User: A leucine sits among acidic and polar neighbours in a loop of my target, the Link domain of mouse neurocan core protein. How does this antibody Fv meet it?

Target: GGEVFYVGPARRLTLAGARAQCQRQGAALASVGQLHLAWHEGLDQCDPGWLADGSVRYPIQTPRRRCGGPAPGVRTVYRFANRTGFPAPGARFDAYCFR

Starting design: VH: EVQLVESGGGLVQPGGSLRLSCAASGFTFSTHYMNWVRQAPGKGLEWVSWILGTGKMKYYADSVKGRFTISRDNAKNSLSLQMNSLRDEDTAVYYCARRNLGDDDYALDVWGQGTTVTVSS VL: DIQMTQSPSSVSASVGDRVTITCRASQGYYHKLAWYQQKPGKAPKFLIYAASNLYSGVPSRFSGSGSGTDFTLTISSLQPEDFATYYCLQYYGFRYTFGGGTKVEIK

Backbone model:
Amino acid sequence: GGEVFYVGPARRLTLAGARAQCQRQGAALASVGQLHLAWHEGLDQCDPGWLADGSVRYPIQTPRRRCGGPAPGVRTVYRFANRTGFPAPGARFDAYCFR
Amino acid sequence: EVQLVESGGGLVQPGGSLRLSCAASGFTFSTHYMNWVRQAPGKGLEWVSWILGTGKMKYYADSVKGRFTISRDNAKNSLSLQMNSLRDEDTAVYYCARRNLGDDDYALDVWGQGTTVTVSS
Amino acid sequence: DIQMTQSPSSVSASVGDRVTITCRASQGYYHKLAWYQQKPGKAPKFLIYAASNLYSGVPSRFSGSGSGTDFTLTISSLQPEDFATYYCLQYYGFRYTFGGGTKVEIK
């Protein structure tokens, strides 16, 4: 088995930067399935990060006012007018990596 | 009152094994990530390991990976650290510490008193 | 991993002095830095989280600031009970790293 981990420099990362950052650490951007498995195992992190499909998500076990809304899950971040959870690739976030 | 109490420290020879325990009370143990942090004599603090509330995911410092195993028993409100292949540099006070559950804060908010491990020939 | 370099390693000060302690990260990250106070033979005591927020019950003479790579703990007017060793903790991501500590000693 591999492990999911979270990375982000202070300036955060574009999608391309996130792929490169994970690669420098011997990993790849985590897939939604990989983050979902970590969530299923109990991971709860109110820190959004890029995933391999270009979405930005965080894994939530216990919904809170600041993250997750009314439901648990691997939640998308809805901060943009389009509300898609897929920010422009040039937007800056942290990342979830898998190795 | 939130309390963490470590036990199981002692004197052990290099290459030996020791198991530390941390008894937790005063909070819902199963919802908190738990940590071990150590401090060698006269030195600073060093993070060792943490474990999810469910116990299913675990993370280790490189200095102990492969030798130490963190575990928890949520029915008994107990955290454990199994230490194998001990080395002189593992000599330290070992603290159990709780991760804060705040919405945007994951720092270590409650600490036990520590238990001393001495690895000496 | 993010390495934390704490300075100075020790400081000699008198009651009433303003004391400033710094931590520098090997790479920049978002604000998740905590400060701890430790007295000899005791466990660390939680002071500040998220770089600048005082933990409940911590006296207001303690303050924290900083972002990116440079973080500062300030004690505005040193009290006798403040002589201790202070540690920063970076807790961004899944691997935590402490600074080397700063011992605040009586002059």

Advisor: All structures and binding outcomes here come from computed models, not measurements. Numbering runs sequentially along each chain, and residues without a chain label are the target's.

That leucine, L43, lies against heavy-chain L52 and light-chain F94. Heavy-chain T54, K56 and M57 gather around E41, while heavy-chain Y33 and Y106 hydrogen-bond to the backbone of target D44 and C46, respectively.

User: How does heavy-chain R99→Y + light-chain K32→N alter the interaction?

Advisor: The predicted interaction is diminished. Heavy-chain R99 originally grazes D44 and Q45, and light-chain K32 forms a salt bridge with D47. The candidate has no reliable pose, but removing positive charges beside this acidic loop plausibly hurts.

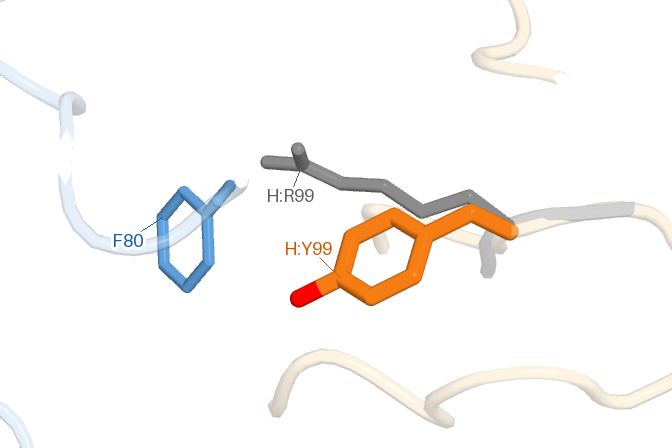
Heavy-chain R99→Y near F80, with the old binder laid onto the new pose, the old side chain gray, the new orange and the target blue. In every panel, a dashed line is a polar contact in that particular model; the text counts only contacts that most of the models share.

User: Does heavy-chain Y106→I + light-chain Y92→W strengthen or weaken binding?

Advisor: It is predicted to weaken it. Heavy-chain Y106 starts against C46, bonding to its backbone, and light-chain Y92 rests on Y6 and G8 while hydrogen-bonding to D94. Both replacements lack tyrosine's hydroxyl, which may matter, though their placement is uncertain.

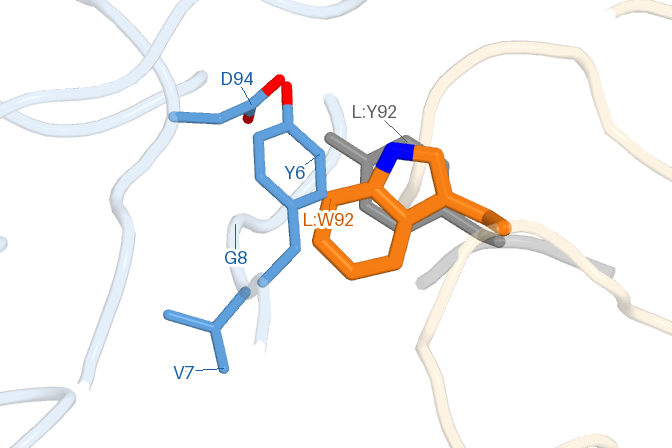
Light-chain Y92→W beside target Y6, V7, G8 and D94.

User: What's the effect of heavy-chain L52→I + D104→Q?

Advisor: Negative, as modelled. Beforehand, heavy-chain L52 covers G42 and L43, and heavy-chain D104 brushes R66. No dependable pose emerges to show which mutation is responsible.

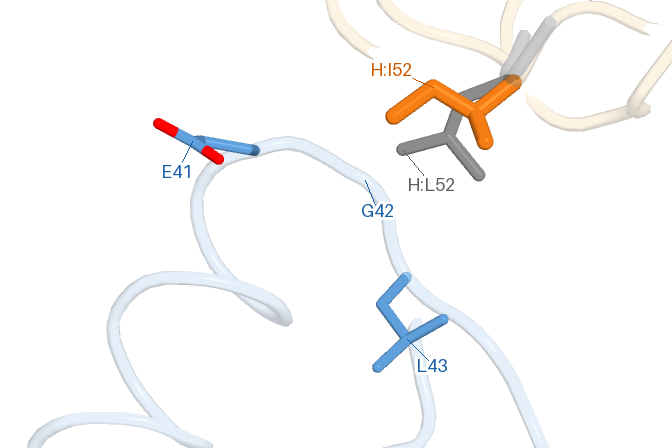
Heavy-chain L52→I with target E41, G42 and L43.

User: What does heavy-chain Y106→T + light-chain Y92→N do to the interaction?

Advisor: The computed interaction is diminished. The new contacts are unresolved, but small polar side chains probably cannot replace the rings lying against C46, Y6 and G8.

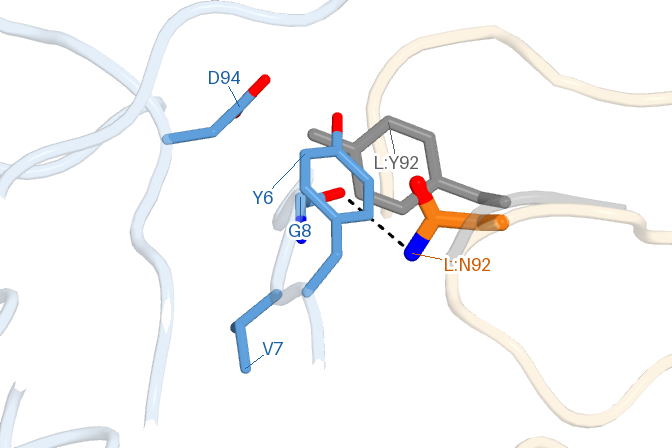
Light-chain Y92→N near target Y6, V7, G8 and D94.

User: Is binding stronger or weaker with heavy-chain L52→R + D103→Y?

Advisor: Weaker, by prediction, so the starting design stays. Heavy-chain D103 only skims R64 and R65, whereas heavy-chain L52 sits on G42 and L43. A long, charged arginine may suit that nonpolar spot poorly, although there is no trustworthy pose to check.

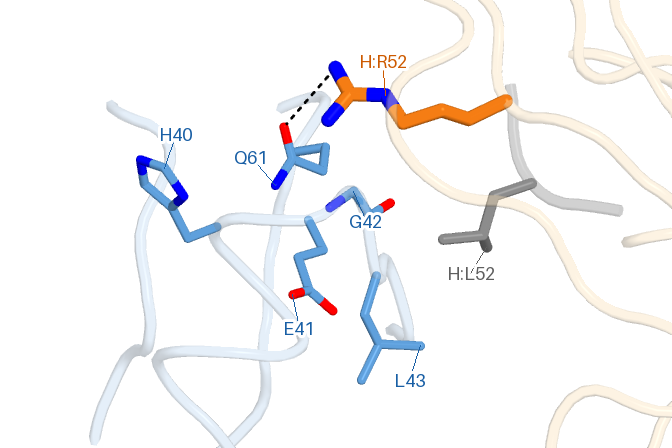
Heavy-chain L52→R among target H40, E41, G42, L43 and Q61.

User: What's the effect of heavy-chain L52→I + L101→R?

Advisor: Strongly positive in the prediction, making this the best design so far. Heavy-chain I52 keeps the G42 contact but leaves L43. Heavy-chain R101 hydrogen-bonds to T62, where leucine has no steady partner. Elsewhere, heavy-chain Y33 gains a bond to Q45 and heavy-chain M57 moves from A38 to L43. Arginine's reach may explain the gain, but neither mutation is tested alone.

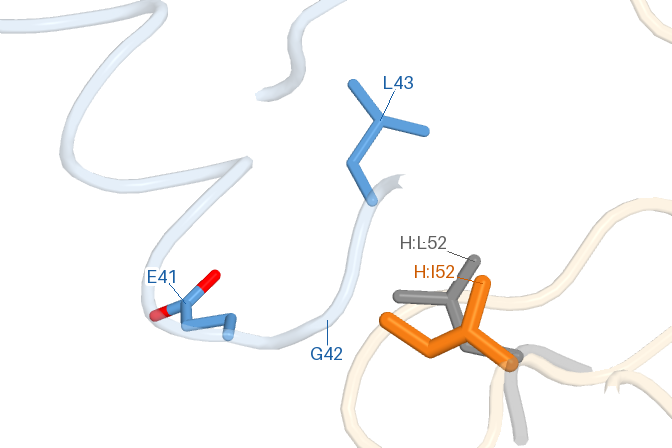
Heavy-chain L52→I beside target E41, G42 and L43.

User: Building on that, how does light-chain G93→W alter the interaction?

Advisor: The modelled interaction is greatly diminished. Glycine just brushes Y6, while tryptophan lies against V7 and Q25. The pose shifts, and heavy-chain Y33 and R99 lose their hydrogen bonds to target Q45, suggesting that the bulk dislodges the binder from this loop.

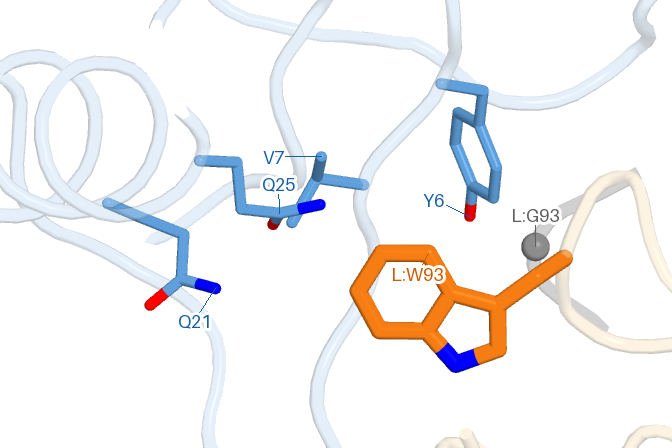
Light-chain G93→W with target Y6, V7, Q21 and Q25.

User: Does light-chain K32→Y + Y92→L strengthen or weaken binding?

Advisor: It is predicted to weaken it sharply. In the best design so far, the lysine only grazes C46 and D47, and the tyrosine P9. The candidate cannot be placed reliably, and those faint contacts don't explain so large a drop.

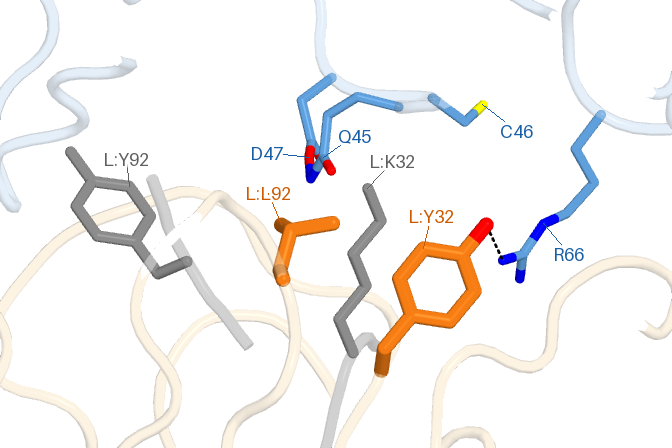
Light-chain K32→Y + Y92→L near target Q45, C46, D47 and R66, with the old binder overlaid on the new pose.

User: What about heavy-chain Y59→I + light-chain Y91→H?

Advisor: Neutral, as computed, and neither is kept. Heavy-chain 59 gives up a marginal touch on F5, and light-chain 91 has no steady contact either way. Gains and losses elsewhere may cancel, as heavy-chain Y106 trades a bond with D47 for one with R64.

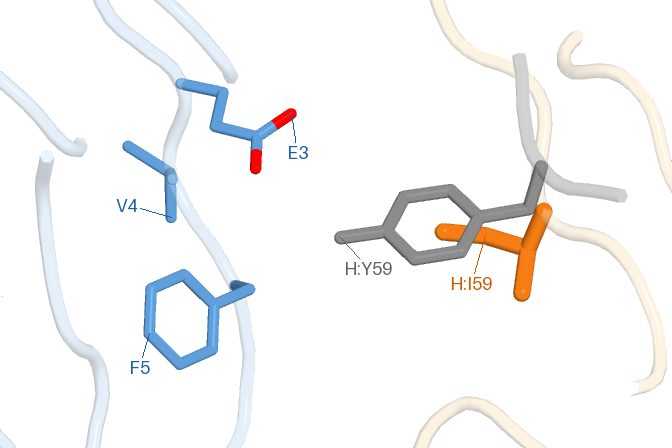
Heavy-chain Y59→I beside target E3, V4 and F5.

User: How does heavy-chain T54→N + light-chain Y91→R change the interaction?

Advisor: The predicted interaction is diminished. Light-chain R91 gains a hydrogen bond to Q45 and a salt bridge with D47. Heavy-chain N54 keeps threonine's bond to the E41 backbone but loses its packing. Heavy-chain K56 also leaves E41, and heavy-chain Y33 loses its Q45 bond, so the costs apparently outweigh the new charge pairing.

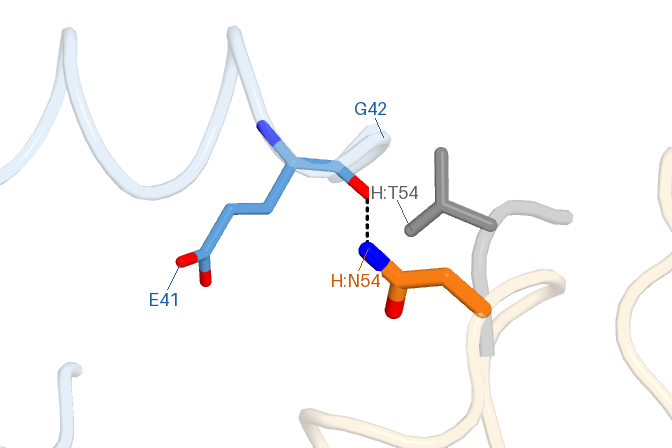
Heavy-chain T54→N with target E41 and G42.

User: Stronger or weaker with heavy-chain R101→S + light-chain Y91→H?

Advisor: Binding is expected to weaken. Serine loses arginine's bond to T62, histidine again finds no steady partner, and the pose shifts. Since that histidine also appears in a neutral candidate, losing the arginine is the likelier cause.

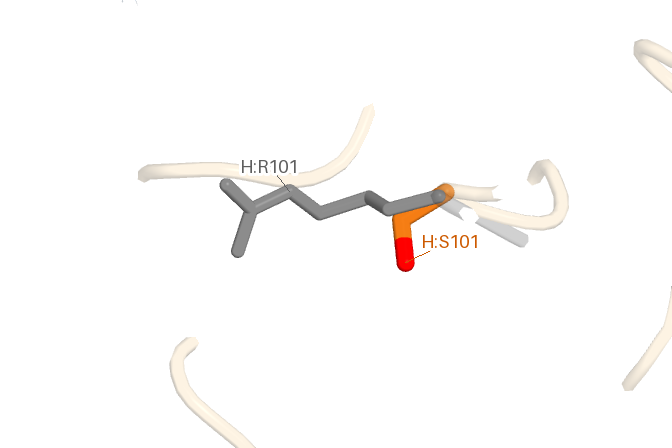
Heavy-chain R101→S, with the old binder overlaid on the new pose and no target residue close enough to draw.

User: What's the effect of heavy-chain R99→T + light-chain F94→W?

Advisor: Strongly negative, as modelled. Threonine loses arginine's hydrogen bonds to Q45 and the D44 backbone. Light-chain F94 nestles among target F5, Y6, L43, Q45 and Y96. In a shifted pose, tryptophan reaches V4 and bonds to Q45 but leaves Y6 and Y96. Either mutation could be responsible.

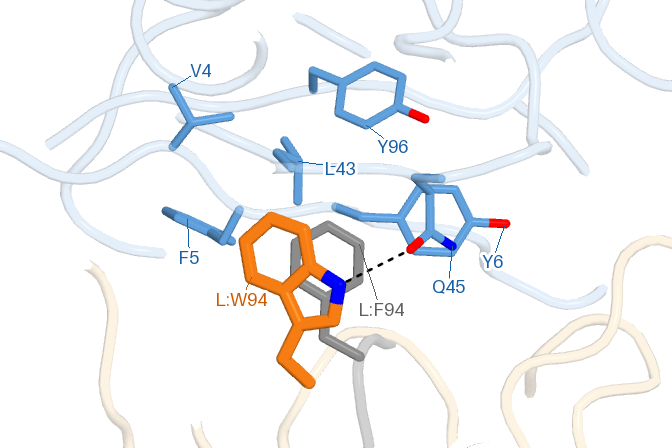
Light-chain F94→W among target V4, F5, Y6, L43, Q45 and Y96.

User: How does light-chain G28→I alter the interaction?

Advisor: The predicted interaction is probably diminished. Glycine grazes A10, and isoleucine merely skims P9, A10 and R11. Any cost may be indirect, since heavy-chain D103 loses its salt bridge with R65 and heavy-chain Y106 its bond to D47.

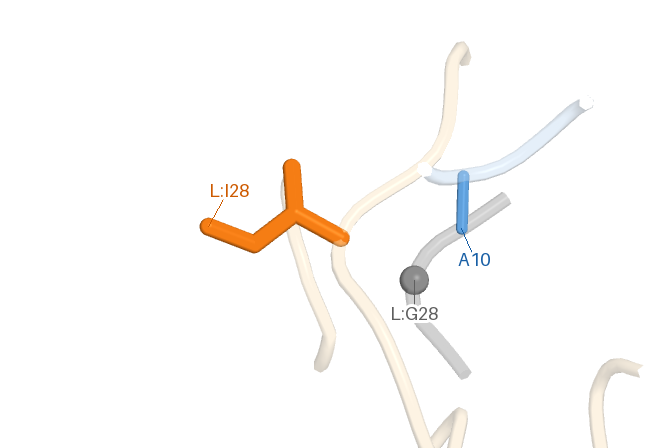
Light-chain G28→I beside target A10.

User: Does heavy-chain K56→N strengthen or weaken binding?

Advisor: It is predicted to weaken it greatly. Lysine lies against E41, in a target helix, and asparagine yields no convincing pose. This lone mutation suggests that length, positive charge or both matter beside that glutamate.

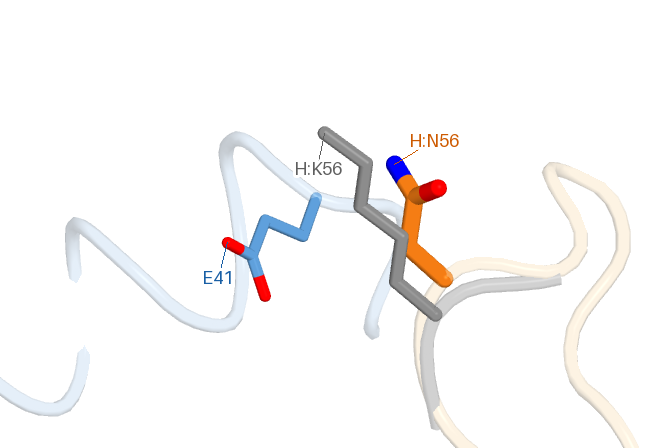
Heavy-chain K56→N beside target E41.

User: What's the effect of light-chain Y92→K?

Advisor: Positive, by prediction, and it joins the best design so far. Tyrosine by now only brushes P9, whereas lysine hydrogen-bonds to Y6 and forms a salt bridge with D94. That seems to outweigh the like charge of nearby R12 and a lost bridge between heavy-chain D103 and target R65.

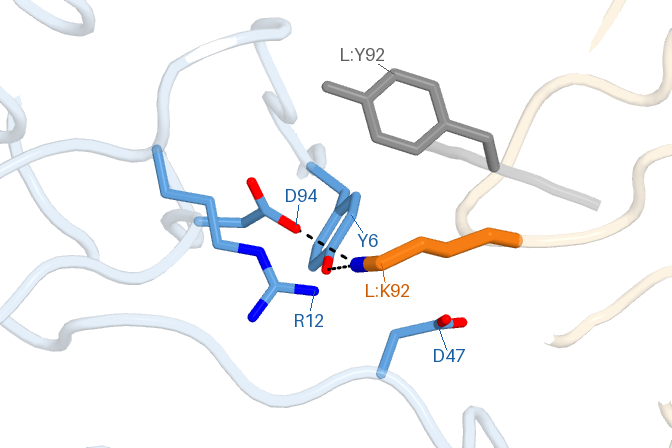
Light-chain Y92→K near target Y6, R12, D47 and D94, with the old binder overlaid on the new pose.

User: What does heavy-chain M57→F + D104→W do to the interaction?

Advisor: The computed interaction is essentially unaltered, so neither is kept. Phenylalanine adds V4 to methionine's L43 contact, and tryptophan rests on R66, which aspartate only grazes. Heavy-chain R101 loses its T62 bond, perhaps offsetting the extra packing.

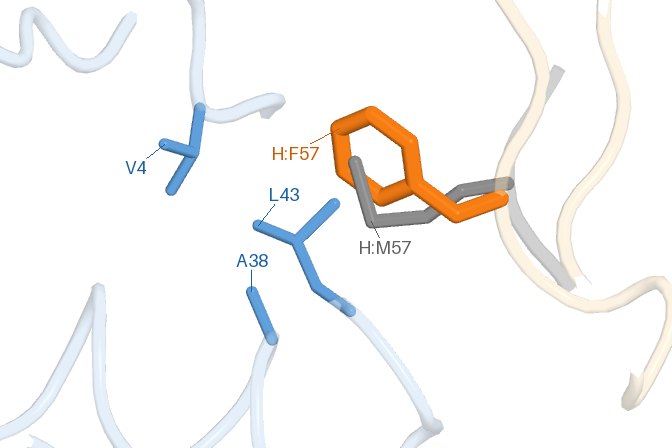
Heavy-chain M57→F with target V4, A38 and L43.

User: Does heavy-chain A107→G + light-chain H31→W strengthen or weaken binding?

Advisor: It is predicted to strengthen it, and both are kept. Heavy-chain 107 has no steady contact before or after. Light-chain W31 settles against R66, where histidine makes no lasting contact. A broad aromatic ring suits arginine's flat charged group, though the glycine may also contribute.

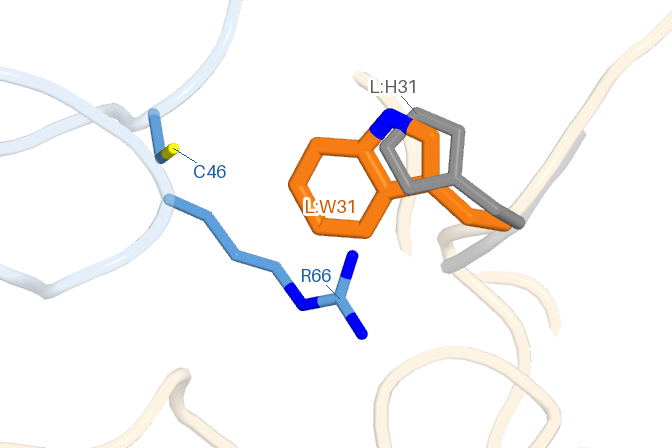
Light-chain H31→W beside target C46 and R66.

User: Which design is best overall?

Advisor: The one carrying heavy-chain L52→I + L101→R + A107→G and light-chain H31→W + Y92→K. Its interface is confidently modelled, and its predicted binding is far better than the start's.

Final design: VH: EVQLVESGGGLVQPGGSLRLSCAASGFTFSTHYMNWVRQAPGKGLEWVSWIIGTGKMKYYADSVKGRFTISRDNAKNSLSLQMNSLRDEDTAVYYCARRNRGDDDYGLDVWGQGTTVTVSS VL: DIQMTQSPSSVSASVGDRVTITCRASQGYYWKLAWYQQKPGKAPKFLIYAASNLYSGVPSRFSGSGSGTDFTLTISSLQPEDFATYYCLQYKGFRYTFGGGTKVEIK

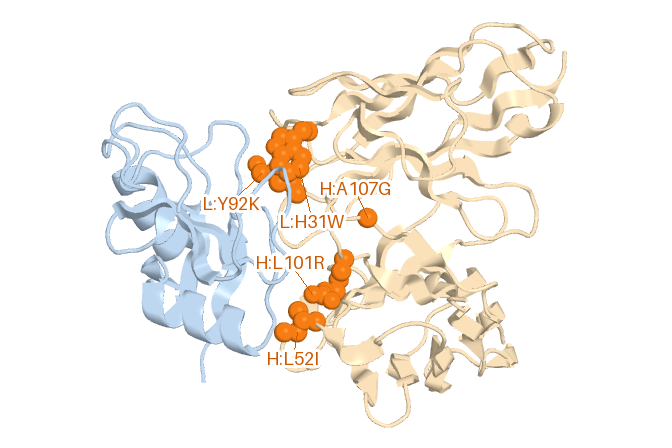
The whole final complex, target pale blue and binder pale orange, with side chains that differ from the start as orange spheres.

User: What does this target want from a binder?

Advisor: The predictions favor hydrogen bonds to the target's D44–C46 stretch from heavy-chain Y33, R99 and Y106, beside a nonpolar core. There, light-chain F94 meets target F5, Y6, L43 and Y96, heavy-chain I52 covers G42, and methionine or phenylalanine at heavy-chain 57 covers L43.

Around this, they favor long, positive side chains: heavy-chain K56 at E41, light-chain K92 at D94 and, on evidence from paired mutations, light-chain K32 at D47 and heavy-chain R101 at T62. Tryptophan at light-chain 31 appears to suit R66.

They argue against bulk at light-chain G93, and probably light-chain G28, against asparagine at heavy-chain 56, and against new contacts that come at the expense of the existing hold on E41 and Q45.